# Mutating an antibody Fv against the glutaredoxin-like protein NrdH

A methionine sits at the end of a helix in NrdH, a glutaredoxin-like protein from Bacilli, just before the chain turns into a loop. Its flexible, nonpolar side chain lies near charged residues on the helix and a glycine, a phenylalanine and another methionine in the loop.

Target sequence: MVTVFSKNNCMQCNMVKKWLADKAVQFKEINIDDEPQYIEQIKAMGFMAAPIIVKDEVSFSGFRPAELAKLV

Starting antibody Fv: VH: QVQLQQPGAELVKPGASVKLSCKASGYTFTEAVSNWVKQRPGQGLEWIGNVWPNDGDTNYNEKFKNKATLTVDTSSSTAYMQLSSLTSDDSAFYYCVRSFSTGSIYWGQGTLVTVSA VL: EIVMTQAAPSVPVTPGESVSISCRSSKSAEKVFGQRLLNWFLQRPGQSPQLLIYRLSNRASGVPDRFSGSGSETAFTLRTSRVEAEDVGVYYCMQQNKLKWTFGSGTKLELK

The two are predicted to dock like this:
């Protein structure tokens, strides 16, 4: 299951969600403004800014088409 | 290419302070954590602390809390560590270490600080 | 306070030999998204450390597949098969816990 950690007013978050939806990739969205308990875990993985995309061992941040393609 | 440019050496007197620089390039400075690590010659590694360049948040090893002050200047993509009240125990290599996503860790070449009367 | 212990300060090896280096944590290693935040570094003579293994068992980019990592809550092993001359140096384990790093004492791998 692909998980997308997002924030309010986040253009790159919207670009990631649209890219995944366009490719029919199922994902779970967690908005960290609504669920701030995830912020510690995201920081522990070394990420600073939304969006953060996690599936199994793969994780990255931002709108990165080359990384997103690995999820299809 | 990630590059972390540190001065090669600093000679300082006991009781003084020194501010070590780490100029970063080859990545978005605000996307990766700046860490600092001490290594006395012929000895092991001690983590000093880190700074999150996006908001300036810091975490310190308790042993260094009153010795080191970590800051960043995002306009110049430079991390800084100030060491205060220097003694001979502070003579060591000091590495800046960039970490991104726990699986991308890059070390500078280190600055050799020598505290000598 | 977390203490990382590498009981063997040095391990002499012959090229081609398989070697294991052990590391123990005084506290259970932190799990984040199901991953233990335990890394291994190699410091070759005269060089800065380099990342070998991250999050217990993942090889860093450019690291030969003869290196592998494994472990449990508090006991961790770095294994290298078919040791080469380029593998000499000091190996450090490191745990990240609550955004803080704790290094092990180091294990020197030396030819002989």
């Amino acid at each position: 299951m692909v998980t997308v950690f997002s924030k309010n007013n986040c253009m790159q978050c919207n670009m990631v969600k649209k890219w995944l939806a366009d490719k029919a990739v199922q994902f779970k969205e967690i908005n960290i403004d609504d669920e701030p308990q995830y912020i510690e875990q995201i920081k522990a993985m070394g990420f600073m800014a939304a969006p953060i995309i996690v599936k199994d061992e793969v994780s990255f941040s931002g709108f990165r088409p080359a990384e997103l393609a690995k999820l299809v | 290419q990630v590059q972390l440019q540190q001065p090669g050496a600093e000679l300082v007197k006991p009781g003084a302070s020194v501010k070590l620089s780490c100029k970063a390039s080859g990545y978005t400075f605000t996307e990766a954590v700046s860490n600092w690590v001490k290594q006395r010659p012929g000895q092991g590694l001690e983590w000093i602390g880190n700074v999150w360049p996006n908001d300036g948040d810091t975490n310190y090893n308790e042993k260094f809390k009153n010795k080191a002050t970590l800051t960043v200047d995002t306009s110049s993509s430079t991390a800084y560590m100030q060491l205060s009240s220097l003694t001979s125990d502070d003579s060591a290599f000091y590495y800046c270490v960039r970490s991104f996503s726990t699986g991308s860790i890059y070390w500078g070449q280190g600055t050799l600080v020598t505290v000598s009367a | 306070e977390i203490v990382m212990t590498q009981a063997a300060p040095s391990v002499p090896v012959t090229p081609g030999e398989s070697v294991s280096i052990s590391c123990r944590s005084s506290k259970s290693a932190e799990k984040v998204f199901g991953q233990r935040l335990l890394n291994w570094f190699l410091q070759r003579p005269g060089q800065s450390p380099q990342l070998l293994i991250y999050r217990l068992s993942n090889r860093a980019s450019g690291v030969p597949d003869r290196f592998s990592g494994s472990g449990s809550e508090t006991a961790f092993t770095l294994r290298t098969s078919r040791v080469e001359a380029e593998d000499v140096g000091v190996y450090y384990c490191m745990q990240q816990n609550k955004l803080k790093w704790t290094f092990g004492s180091g294990t020197k791998l030396e030819l002989k």

Numbering runs sequentially along each chain, rather than by an antibody convention. Residues labelled heavy-chain or light-chain belong to the antibody, and the rest to the target. All structures were computed, and every effect reflects how a structure prediction model scored the interface, not a measurement.

Each variant was made from, and compared with, the best design so far. At first this was the starting Fv, which the model could not place reliably on the target.

## Light-chain R55K and L99F

Pairing R55K in CDR-L2 with L99F in CDR-L3 was predicted to weaken binding. Lysine kept the positive charge with fewer hydrogen-bond donors, while phenylalanine added aromatic bulk. Neither the parent nor the variant had a dependable pose, so contacts could not explain the result.

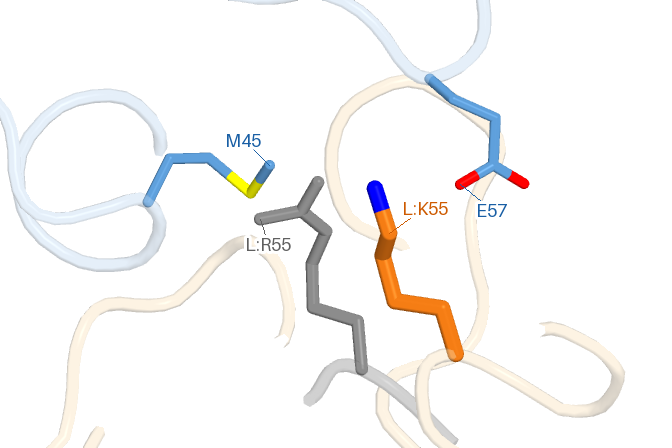
Light-chain R55K with target Met45 and Glu57, showing the old side chain in gray, the new one in orange and target residues in blue. Each close-up shows one of several predicted models, with close polar atoms joined by dashes; the text counts only contacts that most of the models share.

## Light-chain F33Y

F33Y, in CDR-L1, scored below the starting design. Tyrosine adds a hydroxyl to the ring, which is costly to bury without a hydrogen-bond partner. With the placement still uncertain, that was only a possible explanation.

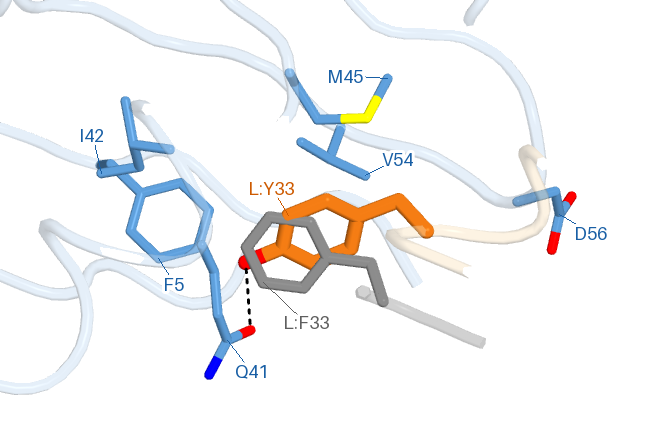
Light-chain F33Y with target Phe5, Gln41, Ile42, Met45, Val54 and Asp56.

## Light-chain L99Y

The variant carrying L99Y in CDR-L3 was expected to be a weaker binder. A branched aliphatic side chain became a longer, rigid ring with a polar tip, and no reliable interface emerged.

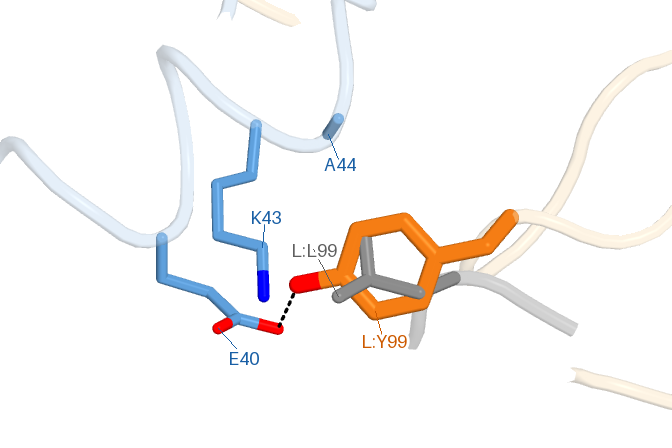
Light-chain L99Y with target Glu40, Lys43 and Ala44.

## Heavy-chain N54S and light-chain F33Y

Combining heavy-chain N54S in CDR-H2 with light-chain F33Y was predicted to be damaging. Swapping an amide for a short hydroxyl side chain did not rescue the tyrosine variant, and the pose remained unresolved.

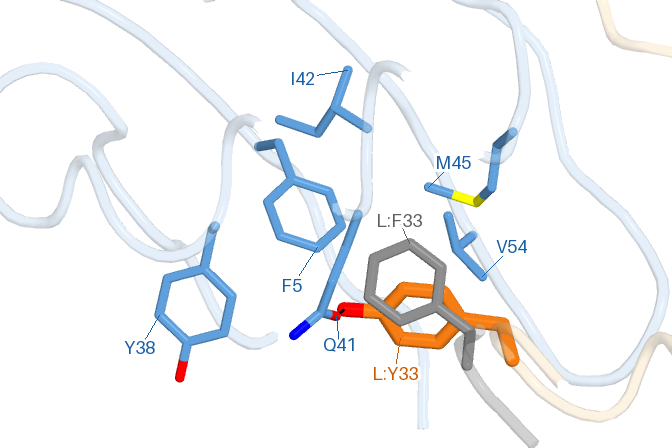
Light-chain F33Y with target Phe5, Tyr38, Gln41, Ile42, Met45 and Val54.

## Light-chain L37P

L37P, in CDR-L1, was predicted to weaken binding. Proline removes a backbone hydrogen-bond donor, restricts the loop and has less reach than leucine. Without a trustworthy complex, these possible causes could not be separated.

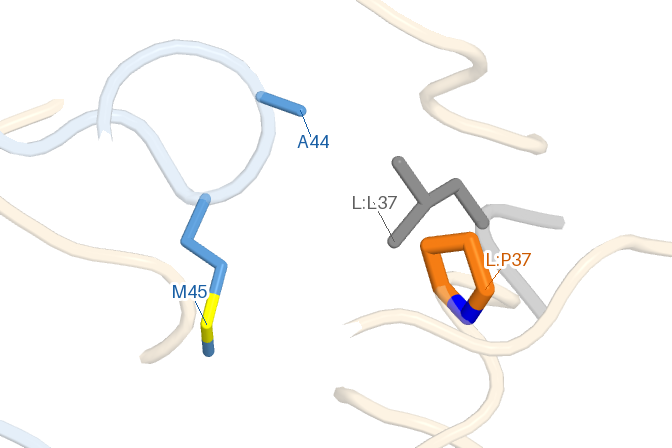
Light-chain L37P with target Ala44 and Met45.

## Light-chain F33Y and L99M

Together, F33Y and L99M scored below the starting Fv. Methionine kept light-chain position 99 nonpolar while making it more flexible, but the antibody still found no clear placement. Since F33Y had also scored lower alone, methionine's own effect was unknown.

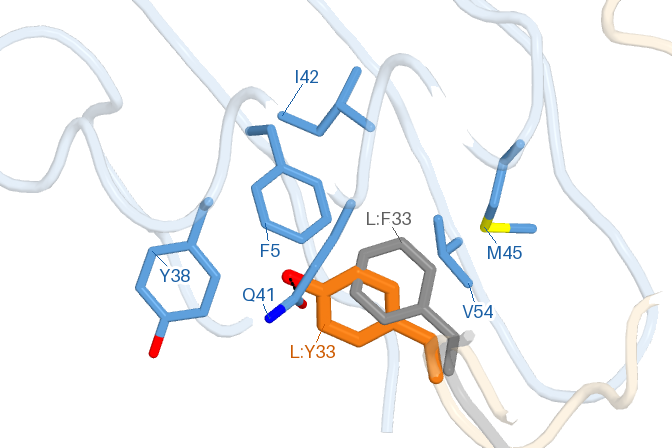
Light-chain F33Y with target Phe5, Tyr38, Gln41, Ile42, Met45 and Val54.

## Heavy-chain D57E and light-chain L99T

Heavy-chain D57E in CDR-H2, joined with light-chain L99T, gave a variant expected to bind more weakly. One mutation lengthened an acidic side chain, and the other made a nonpolar one smaller and more polar. Again there were no dependable contacts to interpret.

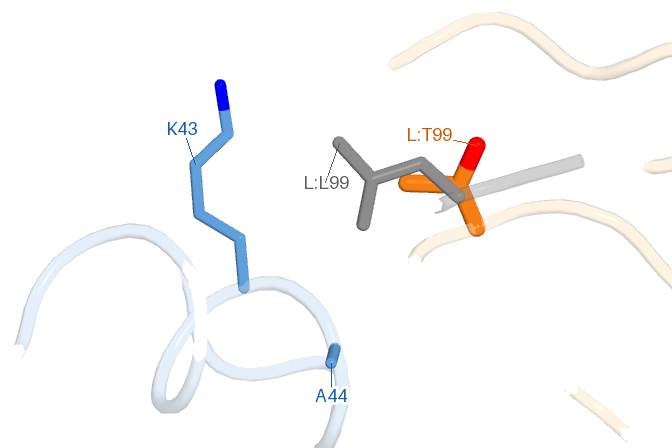
Light-chain L99T with target Lys43 and Ala44.

## Heavy-chain E31L and T102I

E31L in CDR-H1 and T102I in CDR-H3 were predicted to be tolerated, scoring about level with the start. Heavy-chain Leu31 grazed Met48, and heavy-chain Ile102 formed a backbone-to-backbone hydrogen bond with Met45, a bond that does not involve its side chain. The added hydrophobicity brought no clear gain, and neither mutation was kept.

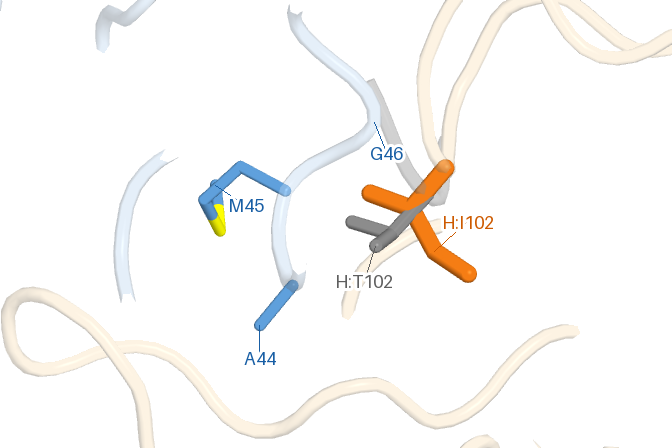
Heavy-chain T102I with target Ala44, Met45 and Gly46.

## Light-chain V32F

V32F, in CDR-L1, was predicted to be damaging. A large ring in place of compact valine may have been hard to accommodate, though the uncertain pose left this unconfirmed. The starting Fv remained the best design so far.

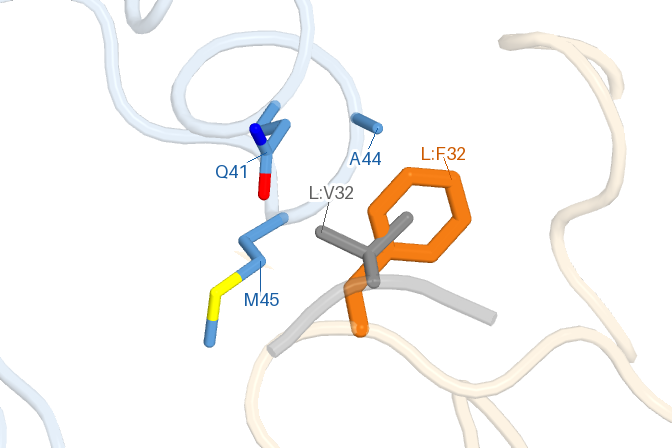
Light-chain V32F with target Gln41, Ala44 and Met45.

## Light-chain E30R

E30R, also in CDR-L1, was predicted to strengthen binding and became the best design so far. The antibody now had a defined placement, with light-chain Arg30 forming a salt bridge to Glu40 on the helix. The original glutamate would probably have been repelled there, so the charge reversal plausibly turned an obstacle into an attraction.

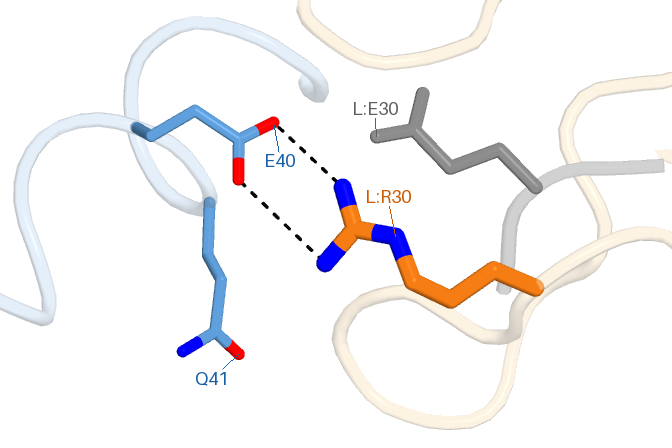
Light-chain E30R with target Glu40 and Gln41.

## Light-chain R30Q and Q35R

The CDR-L1 pair R30Q and Q35R scored below the best design so far, and the pose became uncertain again. Neutral glutamine could not reproduce the salt bridge from light-chain Arg30 to Glu40. The pair also removed light-chain Gln35, which had rested against Glu57 and hydrogen-bonded to its backbone. Either loss could have been responsible, and both residues were retained.

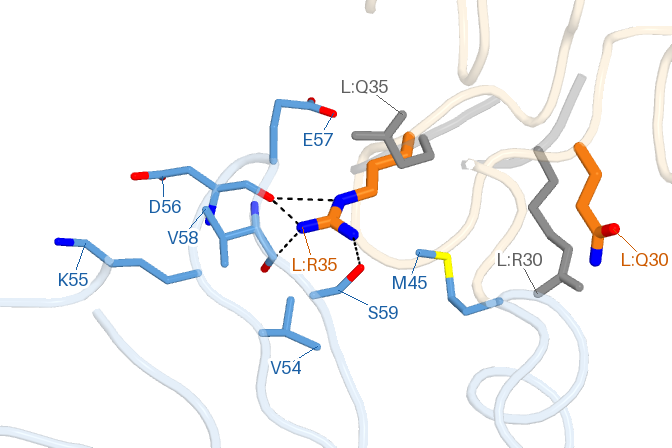
Light-chain Q35R and R30Q with target Met45 and the stretch from Val54 to Ser59.

## Heavy-chain S101T and light-chain R55K

Heavy-chain S101T in CDR-H3 and light-chain R55K left predicted binding essentially unchanged. The serine had only brushed Met45 and Gly46, whereas threonine, with its extra methyl group, packed against Gly46 and Phe47. Conversely, the arginine had lain against Met45, which lysine scarcely reached.

Elsewhere, heavy-chain Trp52 gained contact with Gly46 and light-chain Gln96 lost its packing on Ala44. Gains and losses may have cancelled, and the pair was not carried forward.

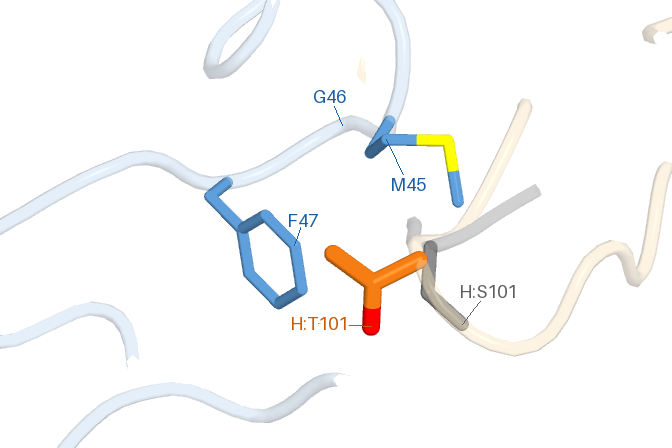
Heavy-chain S101T with target Met45, Gly46 and Phe47.

## Heavy-chain S99F and light-chain Q96E

With heavy-chain S99F in CDR-H3 and light-chain Q96E in CDR-L3, the variant was expected to be a much stronger binder, and it became the best design so far. The serine had made no consistent contact, but phenylalanine covered Ala44, Met45 and Gly46. Alanine and glycine leave room for a flat ring to approach the backbone, which probably suited this swap. Light-chain Glu96 still lay against Ala44 but lacked the glutamine's hydrogen bond to that residue's backbone.

The wider interface shifted too. Light-chain Phe33 reached Phe47, and light-chain Arg55 hydrogen-bonded to the Met45 backbone. Heavy-chain Asp55 lost its salt bridge to Lys43, while light-chain Val32 and Gln35 lost packing on Ala44 and Glu57, respectively. The new ring was an attractive explanation, but the gain belonged to the pair.

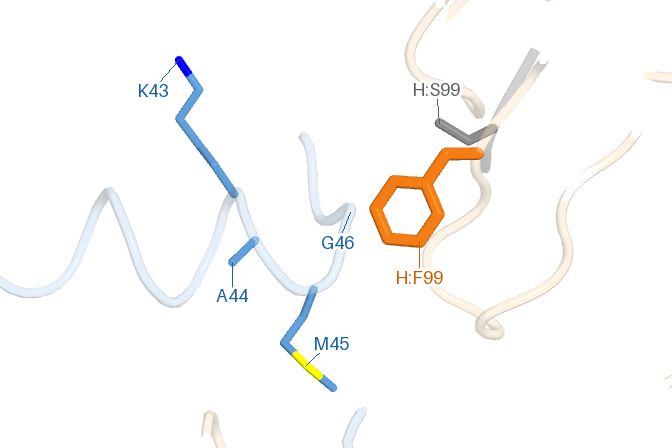
Heavy-chain S99F with target Lys43, Ala44, Met45 and Gly46.

## Heavy-chain V33W and F100L

V33W in CDR-H1 plus F100L in CDR-H3 was predicted to weaken binding sharply. The valine had lightly touched Met48, whereas tryptophan packed on Lys43 and hydrogen-bonded to its backbone. Heavy-chain position 100 skimmed Met45 with either side chain. These contacts did not explain the drop, although the bulky indole or the lost phenyl ring may have disturbed the antibody's own loops. Both mutations were discarded.

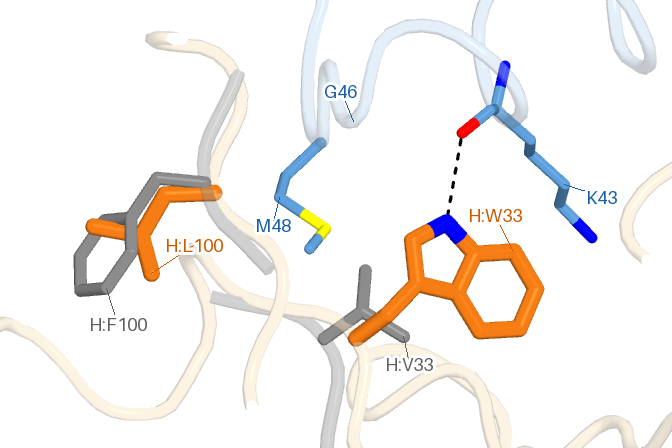
Heavy-chain V33W and F100L with target Lys43, Gly46 and Met48.

## Heavy-chain W52Y and I105F

W52Y in CDR-H2 and I105F in CDR-H3 were predicted to be advantageous together, giving a new best design so far. The tryptophan had packed against Lys43 and Met48. Tyrosine gave up Met48 but stayed on Lys43 and added a hydrogen bond to its backbone, plausibly suiting a residue with both a nonpolar stem and an accessible carbonyl.

Heavy-chain position 105 had no consistent target contact before or after, so any contribution was presumably indirect. The gain came even though heavy-chain Phe99 lost contact with Ala44 and light-chain Phe33 with Phe47.

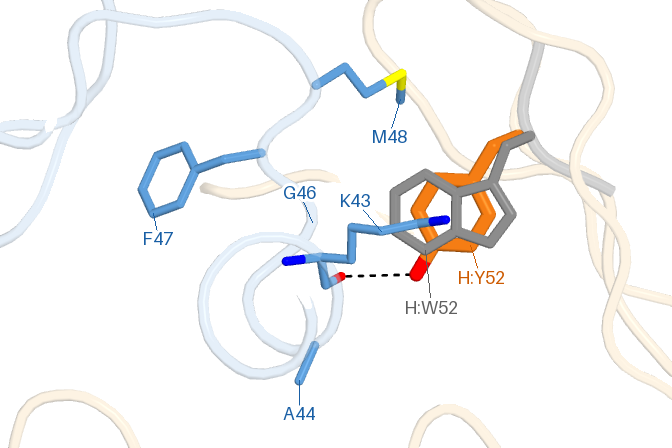
Heavy-chain W52Y with target Lys43, Ala44, Gly46, Phe47 and Met48.

## Heavy-chain F99S and light-chain K98S

The reversion heavy-chain F99S, combined with light-chain K98S in CDR-L3, scored far below the best design so far. Packing on Met45 and Gly46 disappeared with the ring. The lysine had rested against Glu40, which the short serine hardly touched. Light-chain Gln35 also lost its packing on Met45, light-chain Arg55 its hydrogen bond there, and light-chain Glu96 its contact with Ala44.

New contacts from heavy-chain Val33 and Tyr52 to Met48, and light-chain Val32 to Ala44, did not compensate. The result supported a role for heavy-chain Phe99, though K98S may have shared the blame. Neither mutation was kept.

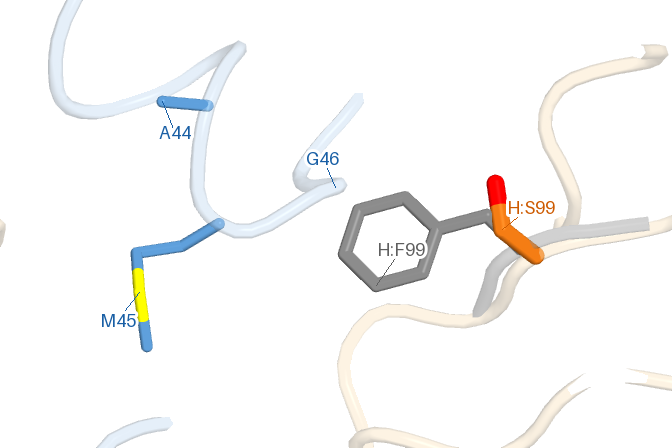
Heavy-chain F99S with target Ala44, Met45 and Gly46.

## The final design

The best design overall carried heavy-chain W52Y, S99F and I105F with light-chain E30R and Q96E. It scored far above the start, and its interface was predicted with confidence.

Final antibody Fv: VH: QVQLQQPGAELVKPGASVKLSCKASGYTFTEAVSNWVKQRPGQGLEWIGNVYPNDGDTNYNEKFKNKATLTVDTSSSTAYMQLSSLTSDDSAFYYCVRFFSTGSFYWGQGTLVTVSA VL: EIVMTQAAPSVPVTPGESVSISCRSSKSARKVFGQRLLNWFLQRPGQSPQLLIYRLSNRASGVPDRFSGSGSETAFTLRTSRVEAEDVGVYYCMQENKLKWTFGSGTKLELK

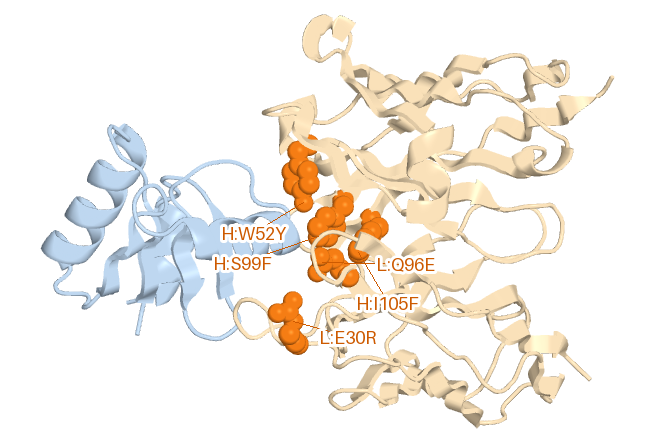
The whole final complex, with the target in pale blue, the antibody in pale orange and side chains that differ from the start as orange spheres.

## What the predictions favor against NrdH

The predictions favored surrounding Met45 with nonpolar side chains: an aromatic ring at heavy-chain position 99, which also covered Gly46, and light-chain Val32, Phe33 and Leu37. Light-chain Phe33 extended into a largely hydrophobic patch including Phe5, Ile42 and Val54. Along the helix, aliphatic light-chain Leu99 lay against Glu40, Lys43 and Ala44, while heavy-chain Ser101 and Pro53 met the loop at Phe47 and Met48, respectively.

Polar groups in the favored design often addressed the target's backbone. Heavy-chain Tyr52 bonded to it at Lys43, heavy-chain Asn54 at Met48, light-chain Arg55 at Met45 and light-chain Gln35 at Glu57. Charges were complementary, with heavy-chain Asp57 bridging to Lys43 and light-chain Lys98 lying against Glu40. Arginine was preferred to glutamate at light-chain position 30, although its salt bridge was not among the final contacts.

The predictions argued most strongly against shrinking heavy-chain Phe99 and light-chain Lys98 together, and against pairing heavy-chain V33W with F100L. They also disfavored light-chain F33Y, V32F, L37P and L99Y, but those were tested before the pose was defined and make softer warnings.